User: The target is a bacterial J domain-containing protein. Its site mixes lysines and an arginine with exposed hydrophobic side chains, along helices and a loop. How does a nanobody suit a surface that is both charged and greasy?

Target: MSQRDYYEVLEVSKNANEAELKKAYRQKALKFHPDKNPGDQKAEEKFKEASEAYDVLKDSEKRQIYDQFGHDGLKGRGFNGFSGFR

Starting nanobody: QVQLQESGGGLVQPGGSLRLSCSASGSIDSFDAVGWYRQALGKQRELVANILVEGDIYYIDSVKGRFTISRDNAKNMVYLQMNSLKPEDTAVYFCNAIQLRGGRGGEYIDYWGQGTQVTVSS

Computed backbone of the complex, before any changes:
């Protein structure tokens, strides 16, 4: 039902830096990599989950939105880009 | 453009040893993982061992204690020392490197060598 918190997915601190995020993502992604887990649907889901978490947290703009508004804030980016962005 | 080239395969008796080498055309510390897969005739390719860029090593259970993976970043080489070889180790062995790209779909790039045949028979 609800998406997991990205920091929990990667098992990192909310203060994790770029190197810590990449290392945590690498460990999770390679553990559940399709080549190591052929036909394992749960592993595939965890692989994609880790990739999504890293995609958001590595991007400073997406990370700021996520930290402030959670998953719903990322969904709200469907509003066409009004010039209100600074 | 990354290219991987294996060497060191051959015919060996049960209990024997072989050392596989893989040379990479680029820096191997730029990959998220490097390692070895194998494919026996009529079977799916399976992971044998890999090394993550941080140095963590994984082996499948059937080779633990018999095979040792290592790397030399300065020479862009990956090695697989295979001891106590058994007939079930007979396969084409492939060097592999992985770059993780991230994204919602879980994107990645696999690089593969051409393979080297290992045959264990009496």

Model: It starts with two acids, Asp32 and Glu54, against target Arg26, while its CDR3 loop covers the hydrophobic patch. Numbering is sequential along each chain, not an antibody scheme. Every structure and binding outcome here is computed, not measured.

User: Does changing binder Glu54 to Asp sacrifice binding strength?

Model: Yes, predicted strength falls sharply. Glu54, in CDR2, lies against target Lys23 and forms a salt bridge with Arg26. Aspartate keeps the charge but is one carbon shorter, so reach may matter in this arrangement. The mutant has no reliable pose to confirm that, and the starting design remains the baseline.

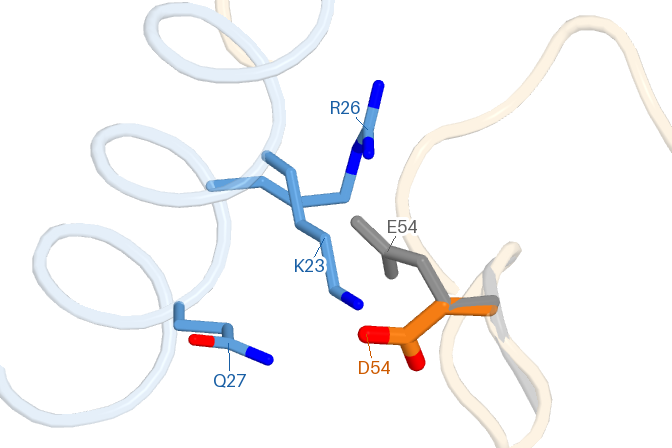
Glu54 to Asp, overlaid on the earlier pose, with the old side chain gray, the new one orange, and target Lys23, Arg26 and Gln27 blue. Throughout, dashed lines are the polar contacts of just the one model drawn; the text follows the consensus of the predictions, so the two can differ.

User: I'm worried Asp32 to Gly with Leu100 to Val might wreck binding. Should I be?

Model: Yes, binding is predicted to worsen greatly, with no convincing placement. Glycine removes CDR1's salt bridge to target Arg26, and valine shortens a CDR3 side chain nestled among target Tyr25, Arg26, Ala29 and Leu30. Either could be responsible.

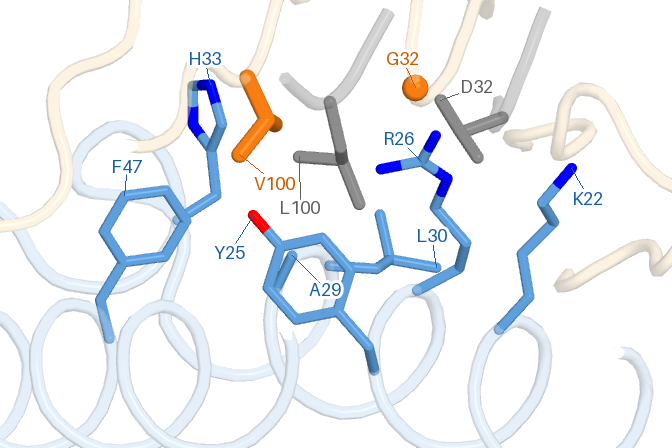
Asp32 to Gly and Leu100 to Val, with target Tyr25, Arg26, Ala29 and Leu30.

User: Tighter or looser after Gly102 to Leu?

Model: Much looser, in the prediction. The backbone of Gly102, in CDR3, hydrogen-bonds to target Tyr25 and Ser51. The mutant cannot be placed reliably; perhaps this loop conformation leaves little room for a side chain.

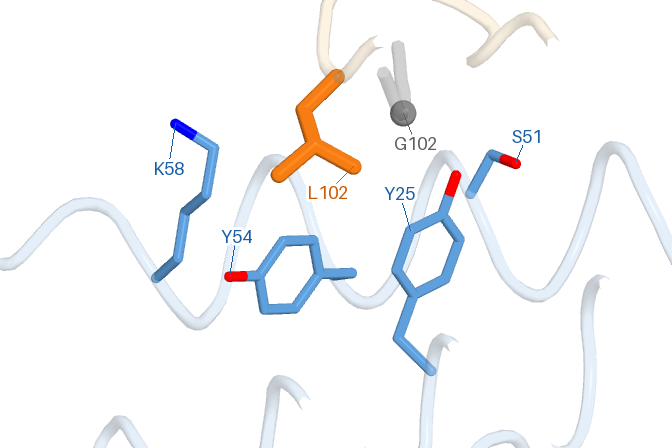
Gly102 to Leu, near target Tyr25 and Ser51.

User: Before I put Gln99 to Asp on the order sheet, does it hurt binding?

Model: Yes, predicted binding suffers badly, and the pose becomes uncertain. Gln99, in CDR3, has no consistent contact with the target, so contacts don't explain this.

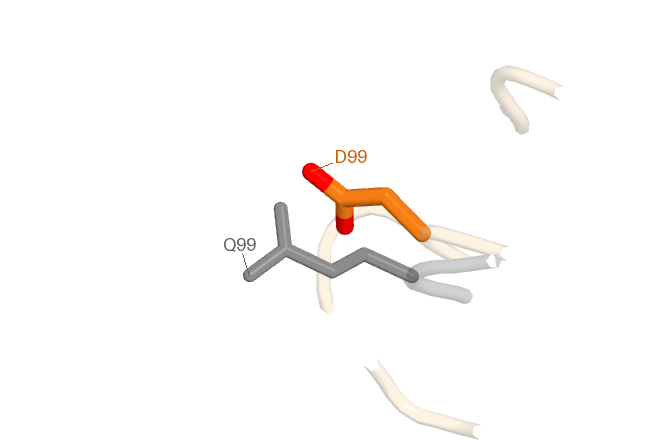
Gln99 to Asp, with no target residue close enough to draw.

User: Does combining Leu52 to Tyr, Val53 to Trp, Glu54 to Tyr and Gly103 to Lys weaken binding?

Model: Yes, severely, as modelled. In the baseline, Leu52 meets target Leu30, Val53 and Glu54 meet target Arg26, and Gly103's backbone hydrogen-bonds to target Ser51. No clear pose emerges afterward. Three aromatics may crowd CDR2, and a salt-bridging acid is gone, but no single change can be blamed.

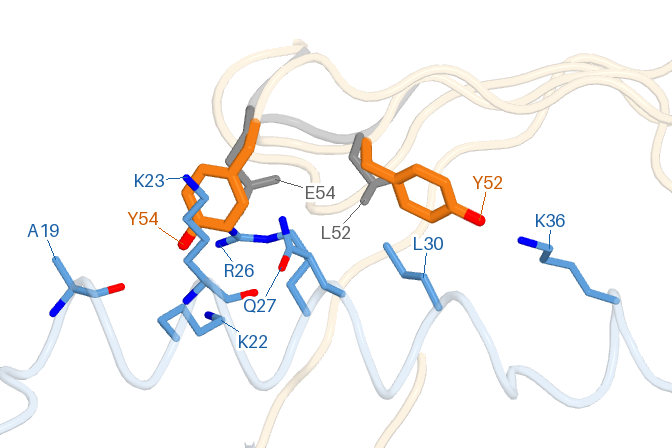
Glu54 to Tyr and Leu52 to Tyr, overlaid on the earlier pose, with target Lys23, Arg26 and Leu30.

User: Does Gly102 to Thr sacrifice strength?

Model: Yes, a large loss is predicted. Threonine is smaller than leucine and polar, yet it also leaves the nanobody without a dependable fit. Glycine's flexibility may be what lets this backbone reach target Tyr25 and Ser51.

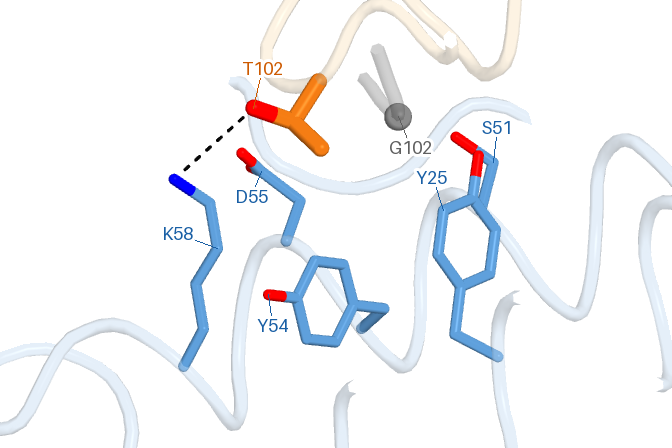
Gly102 to Thr, with target Tyr25, Ser51 and Tyr54.

User: Should I worry about Asp32 to Gln?

Model: Yes, binding is predicted to worsen. Glutamine can hydrogen-bond but lacks the charge for a salt bridge with target Arg26. That is a plausible cause, though the mutant's placement is unresolved.

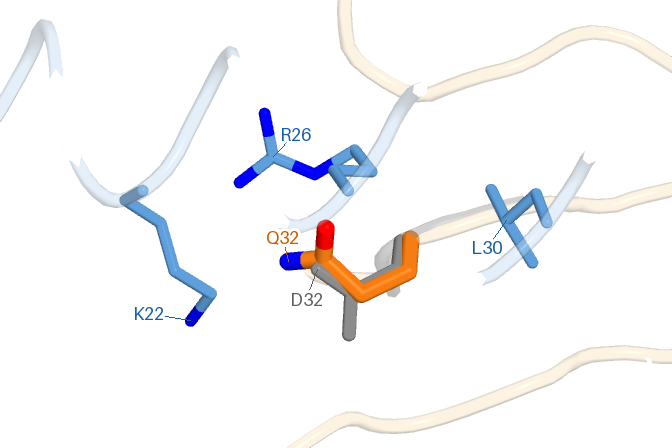
Asp32 to Gln, overlaid on the earlier pose, with target Lys22, Arg26 and Leu30.

User: Tighter or looser after Leu52 to Ser?

Model: Much tighter, by prediction, and this becomes the baseline. Leucine rests on target Leu30, which serine only grazes. Framework Tyr37 gains a hydrogen bond to target Asp35, while binder Asp56 loses its bond to target Gln27 and binder Ile98 eases off target Leu30 and His33. A smaller residue may let the nanobody settle differently, though the contacts hardly explain so large a gain.

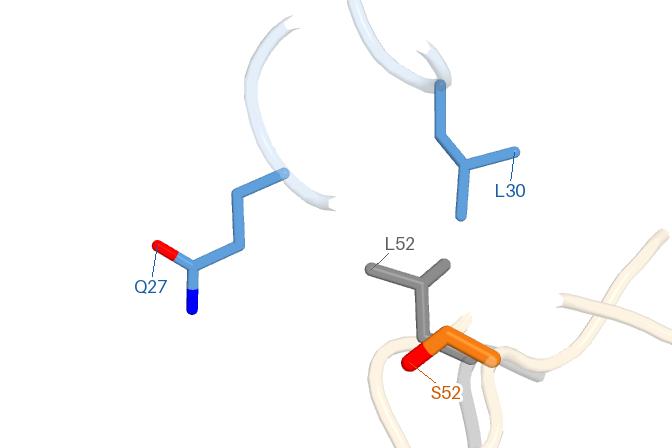
Leu52 to Ser, beside target Gln27 and Leu30.

User: Before I order Glu54 to Asp, Arg101 to Phe, Gly105 to Pro and Asp110 to His together, do they hurt binding?

Model: No, they are predicted to help, and all four join the baseline. The pose shifts. In CDR3, where arginine and glycine made only glancing contact, Phe101 lies against target Lys22, Tyr25 and Tyr54, and Pro105 against target Ser51, Tyr54, Asp55 and Lys58. Both rings plausibly bury more surface. His110 hydrogen-bonds to target His33, whereas Asp110 had no steady partner.

Binder Gly106 replaces Gly102 in bonding to target Tyr25. Binder Asp54 keeps the salt bridge to target Arg26, so a change unfavorable alone is accommodated in this setting. The credit belongs to the group.

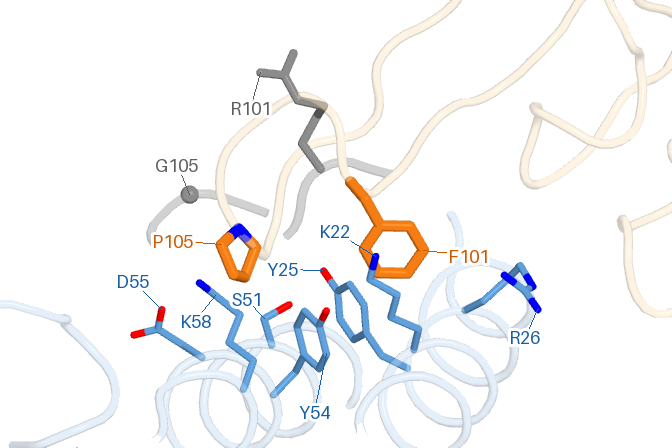
Gly105 to Pro and Arg101 to Phe, with the old binder overlaid on the new pose, near target Tyr25, Tyr54 and Lys58.

User: Does Asp54 to Leu weaken binding?

Model: Yes, it is expected to. Leucine still touches target Lys23 but cannot pair with Arg26's charge. Extra packing by binder Leu100 and Phe101 apparently fails to compensate.

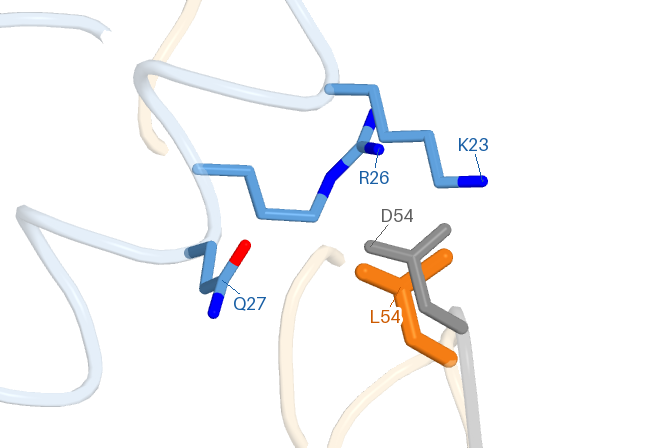
Asp54 to Leu, with target Lys23, Arg26 and Gln27.

User: Does Asp32 to Ser cost binding strength?

Model: Yes, the predicted cost is large. Serine stays against target Arg26 without the salt bridge, and binder Phe101 loses its packing on target Lys22, Tyr25 and Tyr54. The charge pair may help position the wider interface.

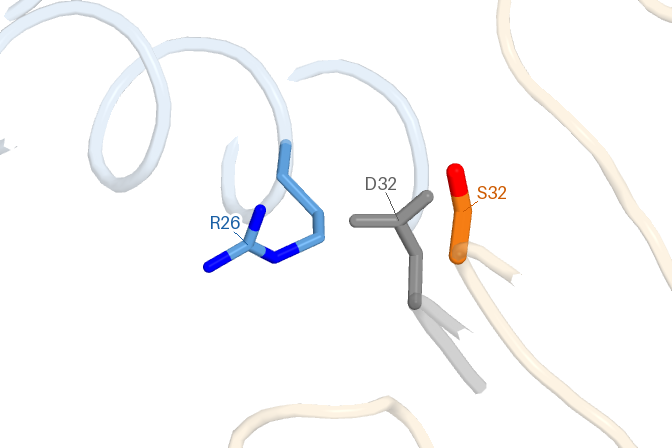
Asp32 to Ser, beside target Arg26.

User: I'm worried about Ile98 to Ser. Should I be?

Model: Yes, computed binding is far worse. Ile98, in CDR3, only brushes target Leu30 and His33, and serine makes no lasting contact. Binder Tyr108 also leaves target Pro34, and His110 loses its bond to target His33. Hydrophobic bulk here may brace the loop.

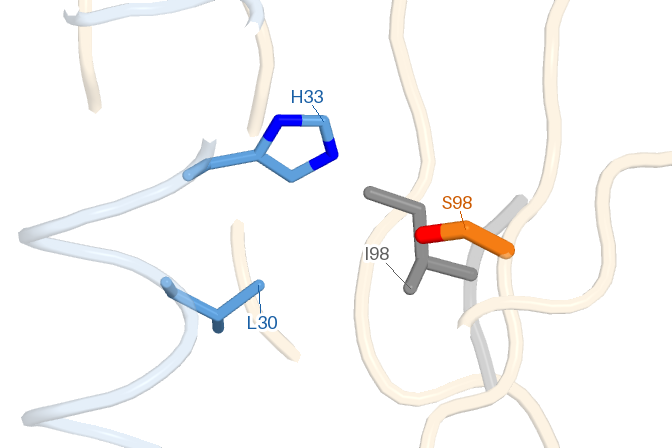
Ile98 to Ser, near target Leu30 and His33.

User: Tighter or looser with Ser52 to Thr, Asp56 to Ser, Pro105 to Arg and Gly106 to Asp?

Model: Far looser, as predicted, with no trustworthy pose. The two CDR2 residues only skim the target in the baseline, whereas Pro105 sits against a helix and Gly106's backbone bonds to target Tyr25. Charged replacements might distort that turn, but the four effects can't be separated.

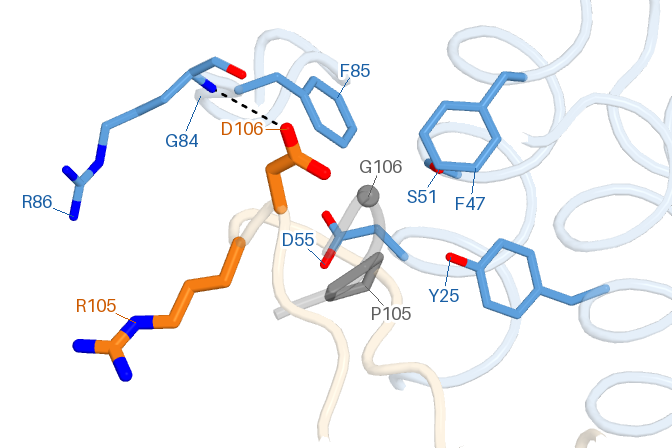
Gly106 to Asp and Pro105 to Arg, with target Tyr25, Phe47, Ser51 and Asp55.

User: Before I order Ala33 to Gln with Tyr108 to Phe, does the pair hurt?

Model: Yes, modelled binding suffers. Gln33, in CDR1, touches target Leu30 as alanine does. Phe108, in CDR3, keeps most of the ring's packing but loses target Pro34 and, lacking a hydroxyl, the hydrogen bond to target Ala29's backbone. Binder Leu47 and His110 also lose contacts. The hydroxyl may matter, but it isn't changed alone.

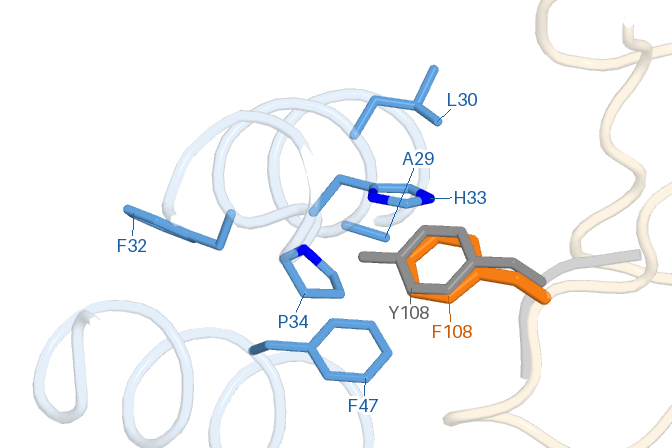
Tyr108 to Phe, with target Ala29, His33, Pro34 and Phe47.

User: Does Ile98 to Leu with Gly102 to Pro weaken binding?

Model: No, predicted binding strengthens, and both enter the baseline. Leu98 touches target Leu30 and His33 as lightly as isoleucine did. Gly102 has already lost its hydrogen bonds in this pose, which may be why proline fits, also without steady contact.

Binder Leu100 gains packing on target Tyr25 and Leu30, Phe101 trades target Lys22 for Asp55, and Pro105 leaves target Tyr54 and Lys58. The benefit seems indirect, perhaps through loop shape.

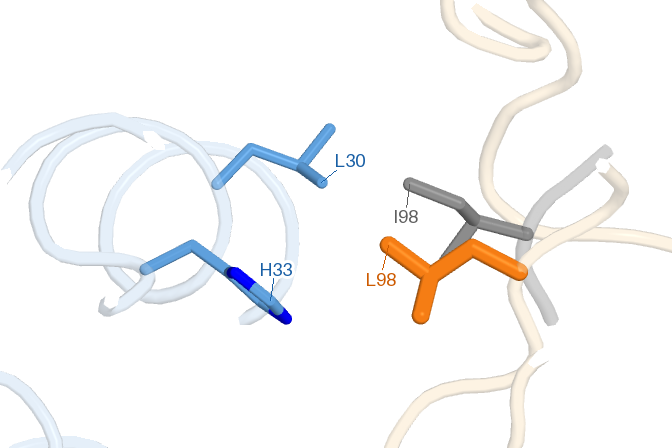
Ile98 to Leu, near target Leu30 and His33.

User: Does Phe101 to Met sacrifice strength?

Model: Yes, predicted strength drops steeply. The ring contacts target Tyr25, Tyr54, Asp55 and Lys58, while methionine scarcely reaches Tyr25. Binder Leu100 also slips off target Leu30. A flexible hydrophobic chain seems a poor substitute for a flat ring beside these tyrosines.

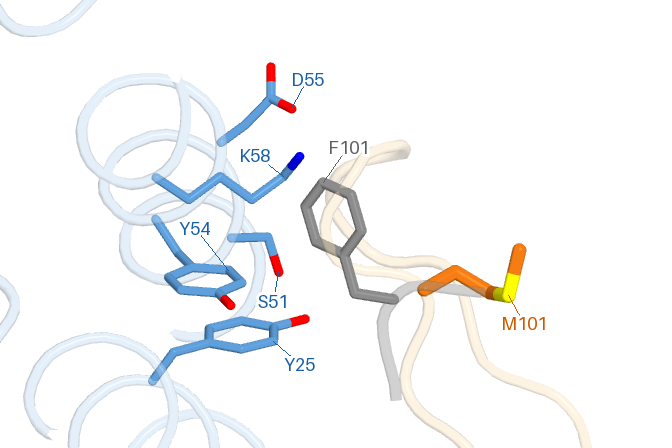
Phe101 to Met, with target Tyr25, Tyr54, Asp55 and Lys58.

User: Which design comes out best, and what does this target want?

Model: The best carries Ser52, Asp54, Leu98, Phe101, Pro102, Pro105 and His110. It has a confidently modelled interface and is predicted to bind far better than the start.

Its sequence: QVQLQESGGGLVQPGGSLRLSCSASGSIDSFDAVGWYRQALGKQRELVANISVDGDIYYIDSVKGRFTISRDNAKNMVYLQMNSLKPEDTAVYFCNALQLFPGRPGEYIHYWGQGTQVTVSS

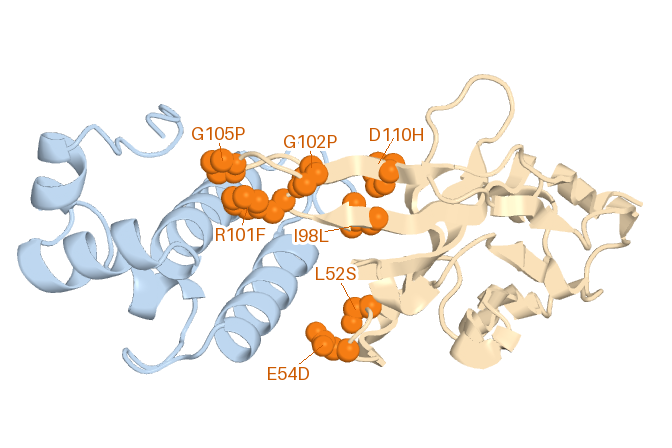
The final complex, with the target pale blue, the binder pale orange and the changed side chains as orange spheres.

The predictions favor acids at binder positions 32 and 54, both paired with target Arg26. They favor Leu100 against target Tyr25 and Leu30, and an aromatic ring at 101 against target Tyr25 and Tyr54. Binder Tyr108 covers target His33, Pro34 and Phe47, while Tyr37 and His110 hydrogen-bond to target Asp35.

Behind those contacts, they favor a small serine at 52 and hydrophobic bulk at 98. The prolines at 102 and 105 are supported only as parts of combinations. The predictions argue against neutralizing either acid, replacing Gln99 with aspartate, or substituting a CDR3 glycine while its backbone bonds to the target. Those backbone roles can move, so a position deserves another look after the pose shifts.